# Designing a nanobody against a Succinivibrio helix-turn-helix protein

The surface this nanobody covers, on a helix-turn-helix domain-containing protein from Succinivibrio, runs from a helical face across neighboring strands to a loop rich in proline and valine. The nanobody meets it with its CDR2 and CDR3 loops.

Target sequence: MYECSKLADNSKSVCPIARTVELIGGKYKAVILWHLKNETLRYSQLHRKISCATDKMLAQQLRELENDGLITRKVYPVVPPKTEYSLTQEGNLIIPVLEAMREFEEKFSGNKK

Starting nanobody: DVQLVESGGGLVNPGGSLRLSCAASGRTLSDLITGWFRQAPGKEREFVVAILLDVPYTDAVSLEGRFTISRDNAKNTVYLQINSLRPEDTAVYYCASLDPAFAEFLSDRDFYDYWGQGTLVTVSS

Residues are numbered sequentially along each chain, without an antibody numbering scheme. All structures and binding outcomes here are computer predictions rather than measurements.

Each design makes a mutation in the parent, meaning the best nanobody so far, and is compared with it. The starting nanobody is the first parent.

## The middle of CDR3

What happens when the acidic side chain at CDR3 position 104 is shortened by E104D?

Result: The predicted effect is strongly negative. The parent's E104 forms a salt bridge with target R42, hydrogen bonds to target T83 and its backbone, and packs against target Y43, P81 and K82. The mutant cannot be placed confidently on the target. Aspartate keeps the charge but is a carbon shorter, so reach probably matters.

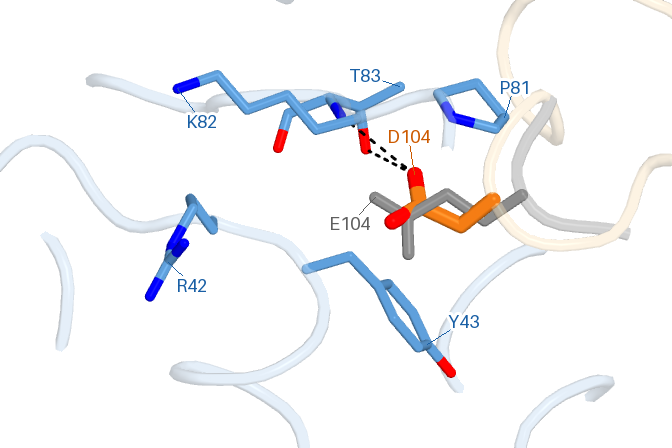
E104D near target R42, Y43 and T83, with the old side chain in gray, the new one in orange and target residues in blue. Each close-up shows one of several predicted models, with close polar atoms joined by dashes; a bond that most other predictions lack is treated as absent in the text.

What does reversing that charge with E104R do?

Result: This too has a strongly negative predicted effect, and no reliable binding pose emerges. Arginine is long, but it would bring a positive charge toward target R42 and K82. Together, the two mutations suggest that the site needs both the length and the charge of glutamate.

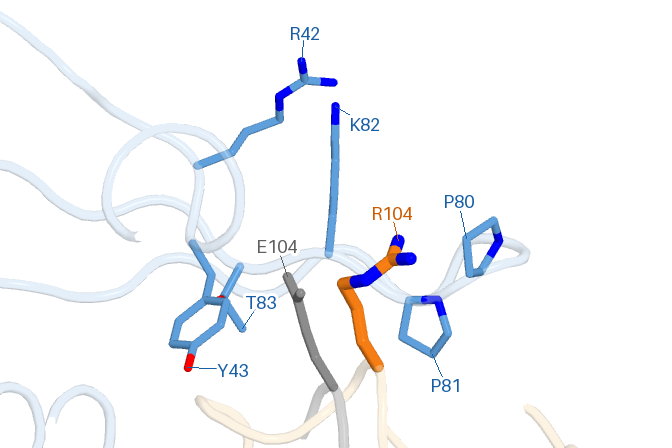
E104R with target R42, Y43, K82 and T83.

How does L106K, further along CDR3, fare?

Result: Its predicted effect is large and negative. The parent's L106 rests on target P81, whereas the mutant's pose is uncertain. A charged lysine is plausibly a poor substitute for leucine against a nonpolar proline ring.

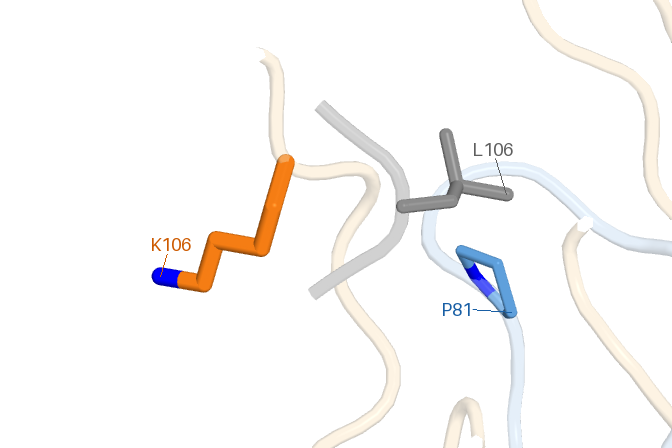
L106K beside target P81.

What follows from exchanging an aromatic side chain for an aliphatic one with F102I?

Result: The predicted effect is negative, and the parent stays. Binder F102 lies against target A59, Q60 and R63 on the helical face. Isoleucine keeps A59 and picks up Y43, but leaves Q60 and R63. Binder A103 gains target P81, while binder L52, A101 and E104 lose their packing on target P81, R63 and K82, respectively. The broad ring may seat CDR3 better.

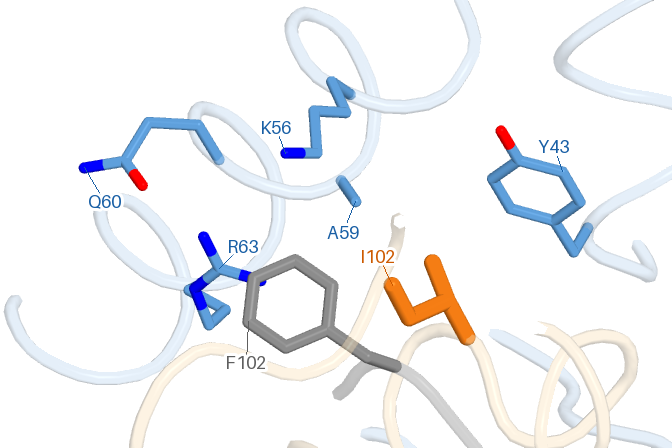
F102I among target Y43, A59, Q60 and R63.

## CDR2 and CDR3 across the strands and helices

What does moving a side-chain branch do in the CDR2 mutation L52I?

Result: The predicted effect comes out negative. Binder L52 packs on target V75, P77 and P81; isoleucine keeps the prolines but loses V75. Binder Y57 also loses its hydrogen bonds to the backbone of target P77 and V78. Branching closer to the backbone may shift how CDR2 meets the target loop.

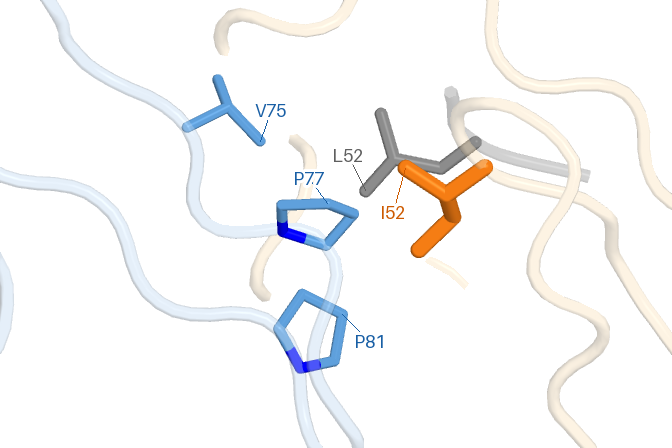
L52I with target V75, P77 and P81.

How does CDR3 respond to the larger side chain of A101Y?

Result: A strongly negative effect is predicted. The parent's small A101 sits against target R63, and with tyrosine there is no trustworthy pose. The ring may simply be too large for the space.

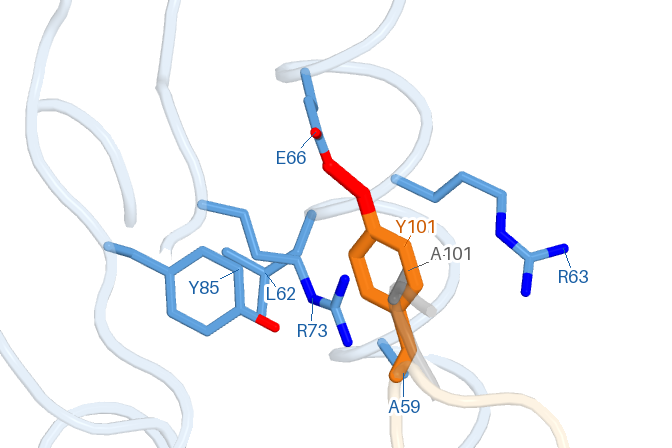
A101Y with target A59, R63, E66, R73 and Y85.

And what about A101S at the same position?

Result: The predicted effect is negative, though less severe than with tyrosine. Serine keeps target R63, adds packing on R73 and makes a backbone hydrogen bond with Y85, while binder L52 loses target P81. These contacts do not readily explain the decline. The position may prefer a side chain that is nonpolar as well as small.

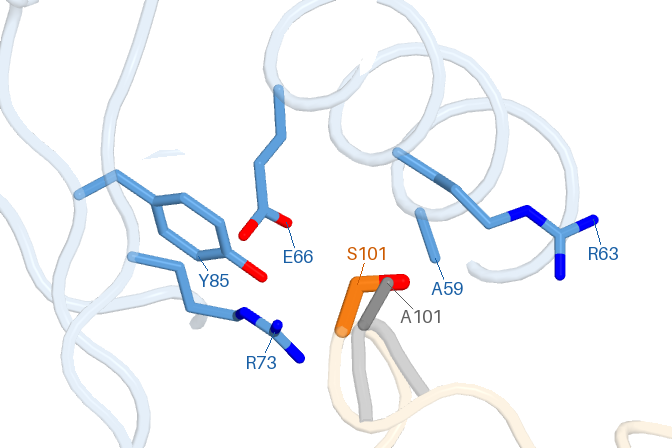
A101S near target R63, R73 and Y85.

What happens when F105T puts a small polar residue into CDR3?

Result: Here the predicted effect is strongly negative. The parent's F105 packs against target Y43 and D55, but the threonine design finds no dependable pose. Threonine probably offers too little surface to replace the ring against Y43.

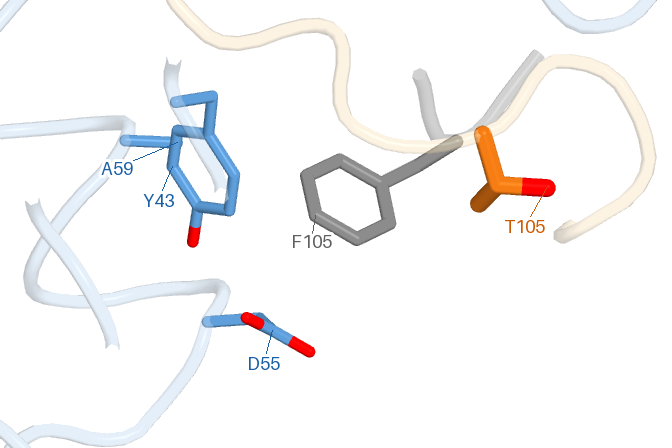
F105T laid onto the parent's pose, with target Y43, D55 and A59.

How does L53I in CDR2 compare with the parent?

Result: It has a negative predicted effect. Binder L53 packs on target P77, and the mutant's placement is too uncertain to read new contacts from. Since the two side chains are isomers, the likely issue is shape.

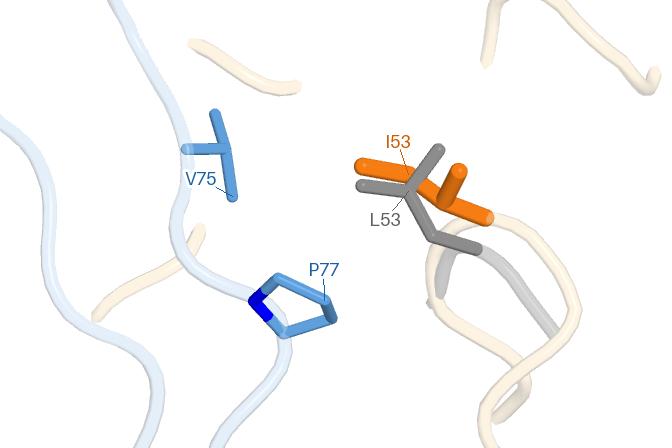
L53I beside target V75 and P77.

What does removing a CDR3 charge with D110N do?

Result: The predicted effect is neutral, so the parent is retained. Aspartate and asparagine both make a backbone hydrogen bond with target K56, an interaction that apparently does not depend on the negative charge.

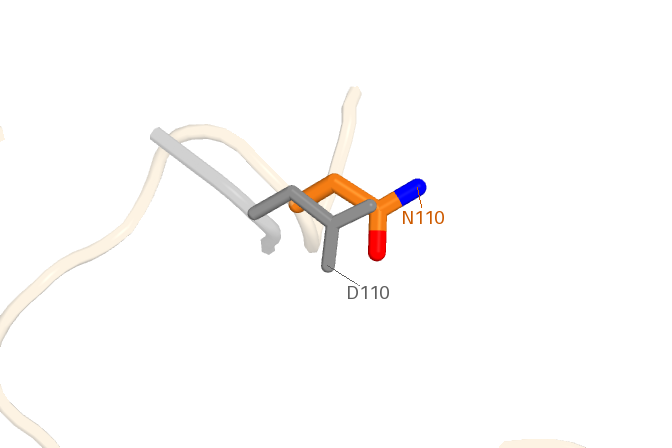
D110N, with no target residue close enough to be drawn.

## CDR3 beside target R73 and Y43

What follows when P100L replaces the proline in CDR3?

Result: The predicted effect is positive, and this design becomes the parent. Proline only grazes target R73, V75 and T83, and leucine only grazes R73 and V75, so direct contacts do not explain the gain. Removing proline's ring may let the CDR3 backbone settle more favorably.

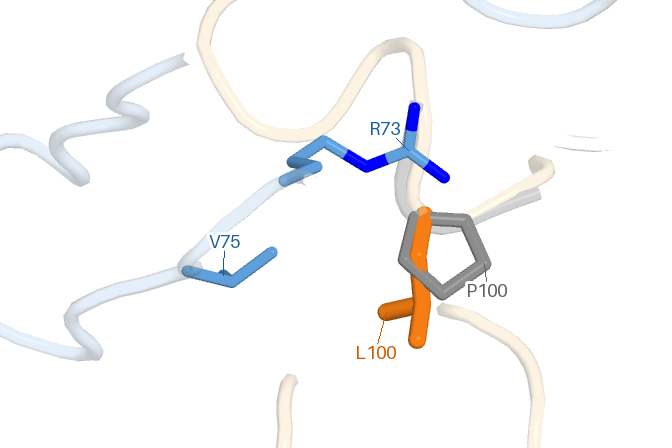
P100L near target R73 and V75.

What does adding a hydroxyl to the ring with F105Y do?

Result: A positive effect is predicted, and the new parent carries P100L+F105Y. Tyrosine stays on target Y43 but leaves D55. Binder L100 now packs on target R73 and V75 and makes a backbone hydrogen bond with T83. Meanwhile binder L52, Y57 and D99 lose their packing on target P81, V79 and R63, respectively. The hydroxyl shows no hydrogen bond to the target, so the benefit may come from a reseating of CDR3.

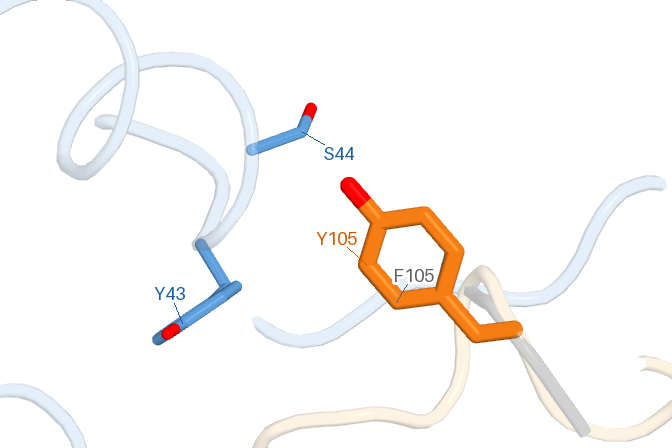
F105Y with target Y43 and S44, the old binder laid onto the new pose.

## Around the three CDRs

How does lengthening the acidic side chain with D113E, at the end of CDR3, fare?

Result: The predicted effect is neutral, and the mutation is not kept. Binder D113 formed a salt bridge with target R63 in the starting design, but has no stable target contact in this parent. Glutamate merely brushes target K56, probably too lightly to matter.

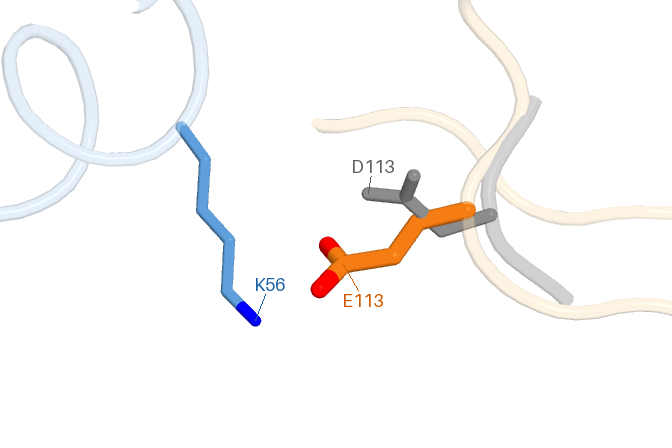
D113E near target K56.

What happens when T58Y adds an aromatic ring to CDR2?

Result: No appreciable effect is predicted, and the parent is unchanged. Neither threonine nor tyrosine touches the target consistently, so the added ring seems to have nothing to engage.

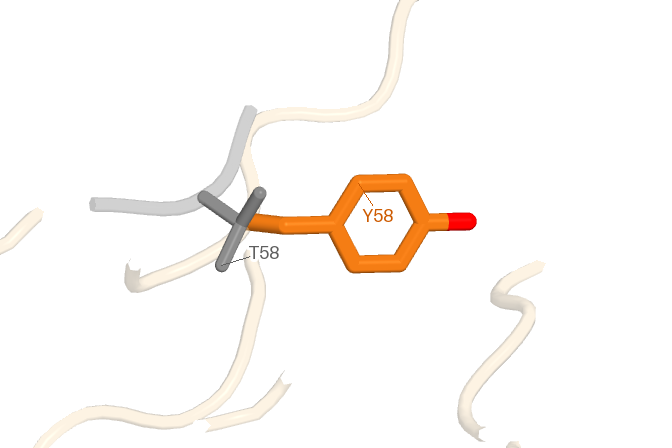
T58Y, with no target residue near enough to show.

What does D31E do in CDR1?

Result: Its predicted effect is neutral, and it is not carried forward. Neither acidic side chain makes a lasting contact with the target, which likely explains the indifference to length.

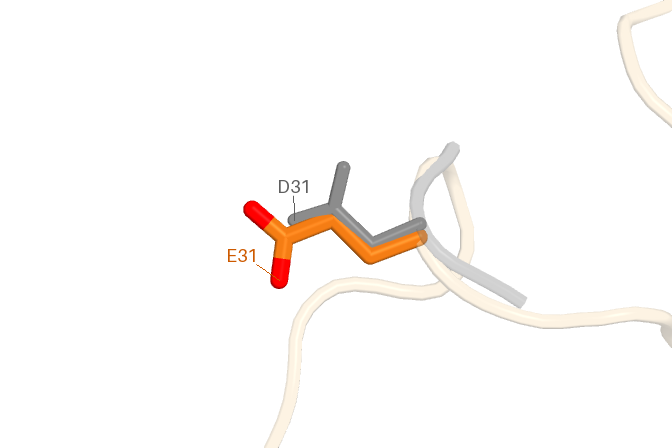
D31E, with no target residue within drawing range.

## The target loop and its neighbors

How does the smaller side chain of Y57V perform in CDR2?

Result: The predicted effect is negative. Binder Y57 packs on target P77, V78 and P81 and hydrogen bonds to the backbone of P77 and V78. Valine holds none of these contacts, and binder L100 also loses target V75. Tyrosine appears to suit this loop because it offers both a ring for the nonpolar side chains and a hydroxyl for the backbone.

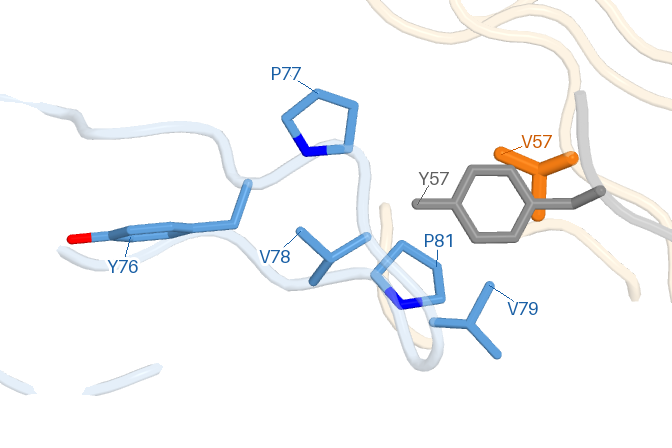
Y57V beside target P77, V78, V79 and P81.

What happens when L100Q makes this CDR3 position polar?

Result: The predicted effect is neutral, so leucine stays. Glutamine keeps the packing on target V75 and the backbone hydrogen bond with T83. It loses the packing on target R73, which instead forms a salt bridge with binder D99. This tolerance fits the idea that P100L helps more by removing proline than by adding a hydrophobic group.

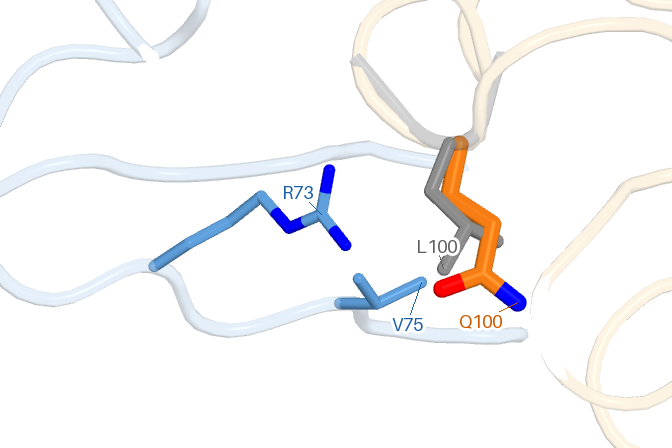
L100Q with target R73 and V75.

What does enlarging a CDR3 side chain with A103L do?

Result: The mutation has a negative predicted effect. Alanine and leucine both pack on target P81 and K82, but binder L53 and L100 lose target V75, and binder V55 loses target P77. The extra bulk may prop the neighboring parts of the nanobody away from the target.

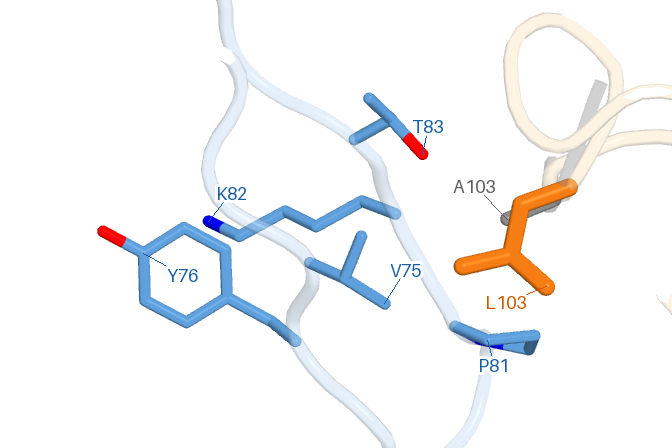
A103L with target V75, P81, K82 and T83.

How does Y105V in CDR3 compare with the parent?

Result: The predicted effect is strongly negative. Binder Y105 packs on target Y43, whereas valine has no persistent target contact. Binder E104 also loses its packing on target R42 and its hydrogen bond to the S44 backbone, although binder D99 gains a salt bridge with target R73. With threonine also faring poorly, position 105 appears to need a large, probably aromatic side chain.

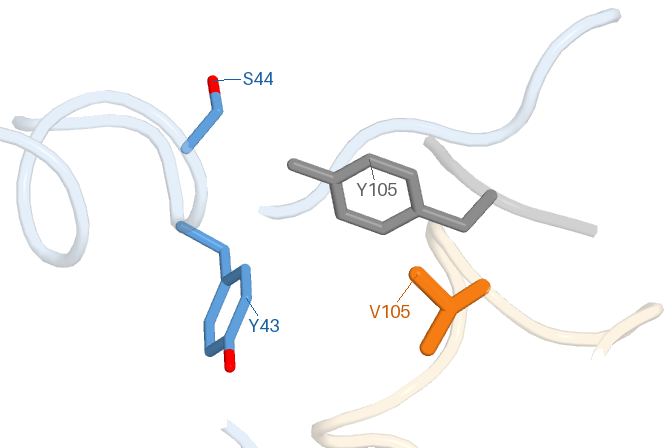
Y105V near target Y43 and S44.

## What this target wants from a binder

The best design overall carries P100L+F105Y. Its predicted binding is much better than that of the starting nanobody, and the modelled interface is moderately confident.

Final nanobody: DVQLVESGGGLVNPGGSLRLSCAASGRTLSDLITGWFRQAPGKEREFVVAILLDVPYTDAVSLEGRFTISRDNAKNTVYLQINSLRPEDTAVYYCASLDLAFAEYLSDRDFYDYWGQGTLVTVSS

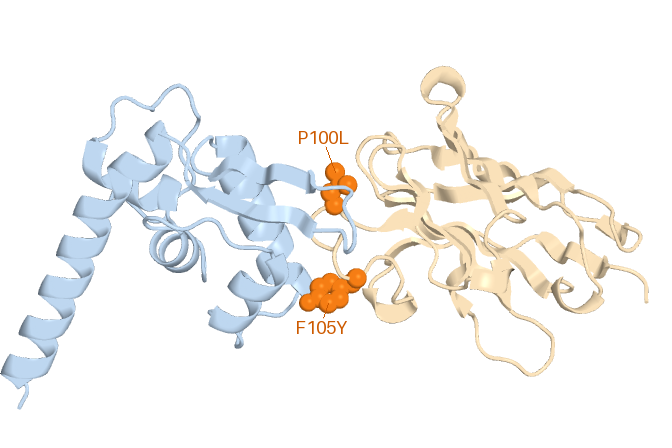
The final complex, with the target in pale blue, the binder in pale orange and the side chains changed by P100L+F105Y as orange spheres.

On the helical side, the predictions favor glutamate at binder position 104, which in the final design forms a salt bridge with target R42 and hydrogen bonds to S44. They also favor aromatic rings at binder 102 and 105: phenylalanine against target Y43, D55 and A59, and tyrosine, ahead of phenylalanine, against Y43. Along the strands, leucine or glutamine suits binder 100, packing on target V75 and making a backbone hydrogen bond with T83.

Around the target loop, the predictions favor well-fitted nonpolar surfaces. Binder L52 and L53 cover target V75 and P77, binder L106 covers target P81, and binder Y57 combines packing with hydrogen bonds to the loop's backbone. Alanine is preferred at binder 101 and 103. The mutations tried at binder 31, 58, 110 and 113 make little predicted difference.

The changes to avoid, according to the predictions, are shortening or reversing the charged side chain at binder 104, removing the rings at 57, 102 or 105, enlarging the alanines, putting lysine at 106, and swapping either of the leucines at 52 and 53 for isoleucine.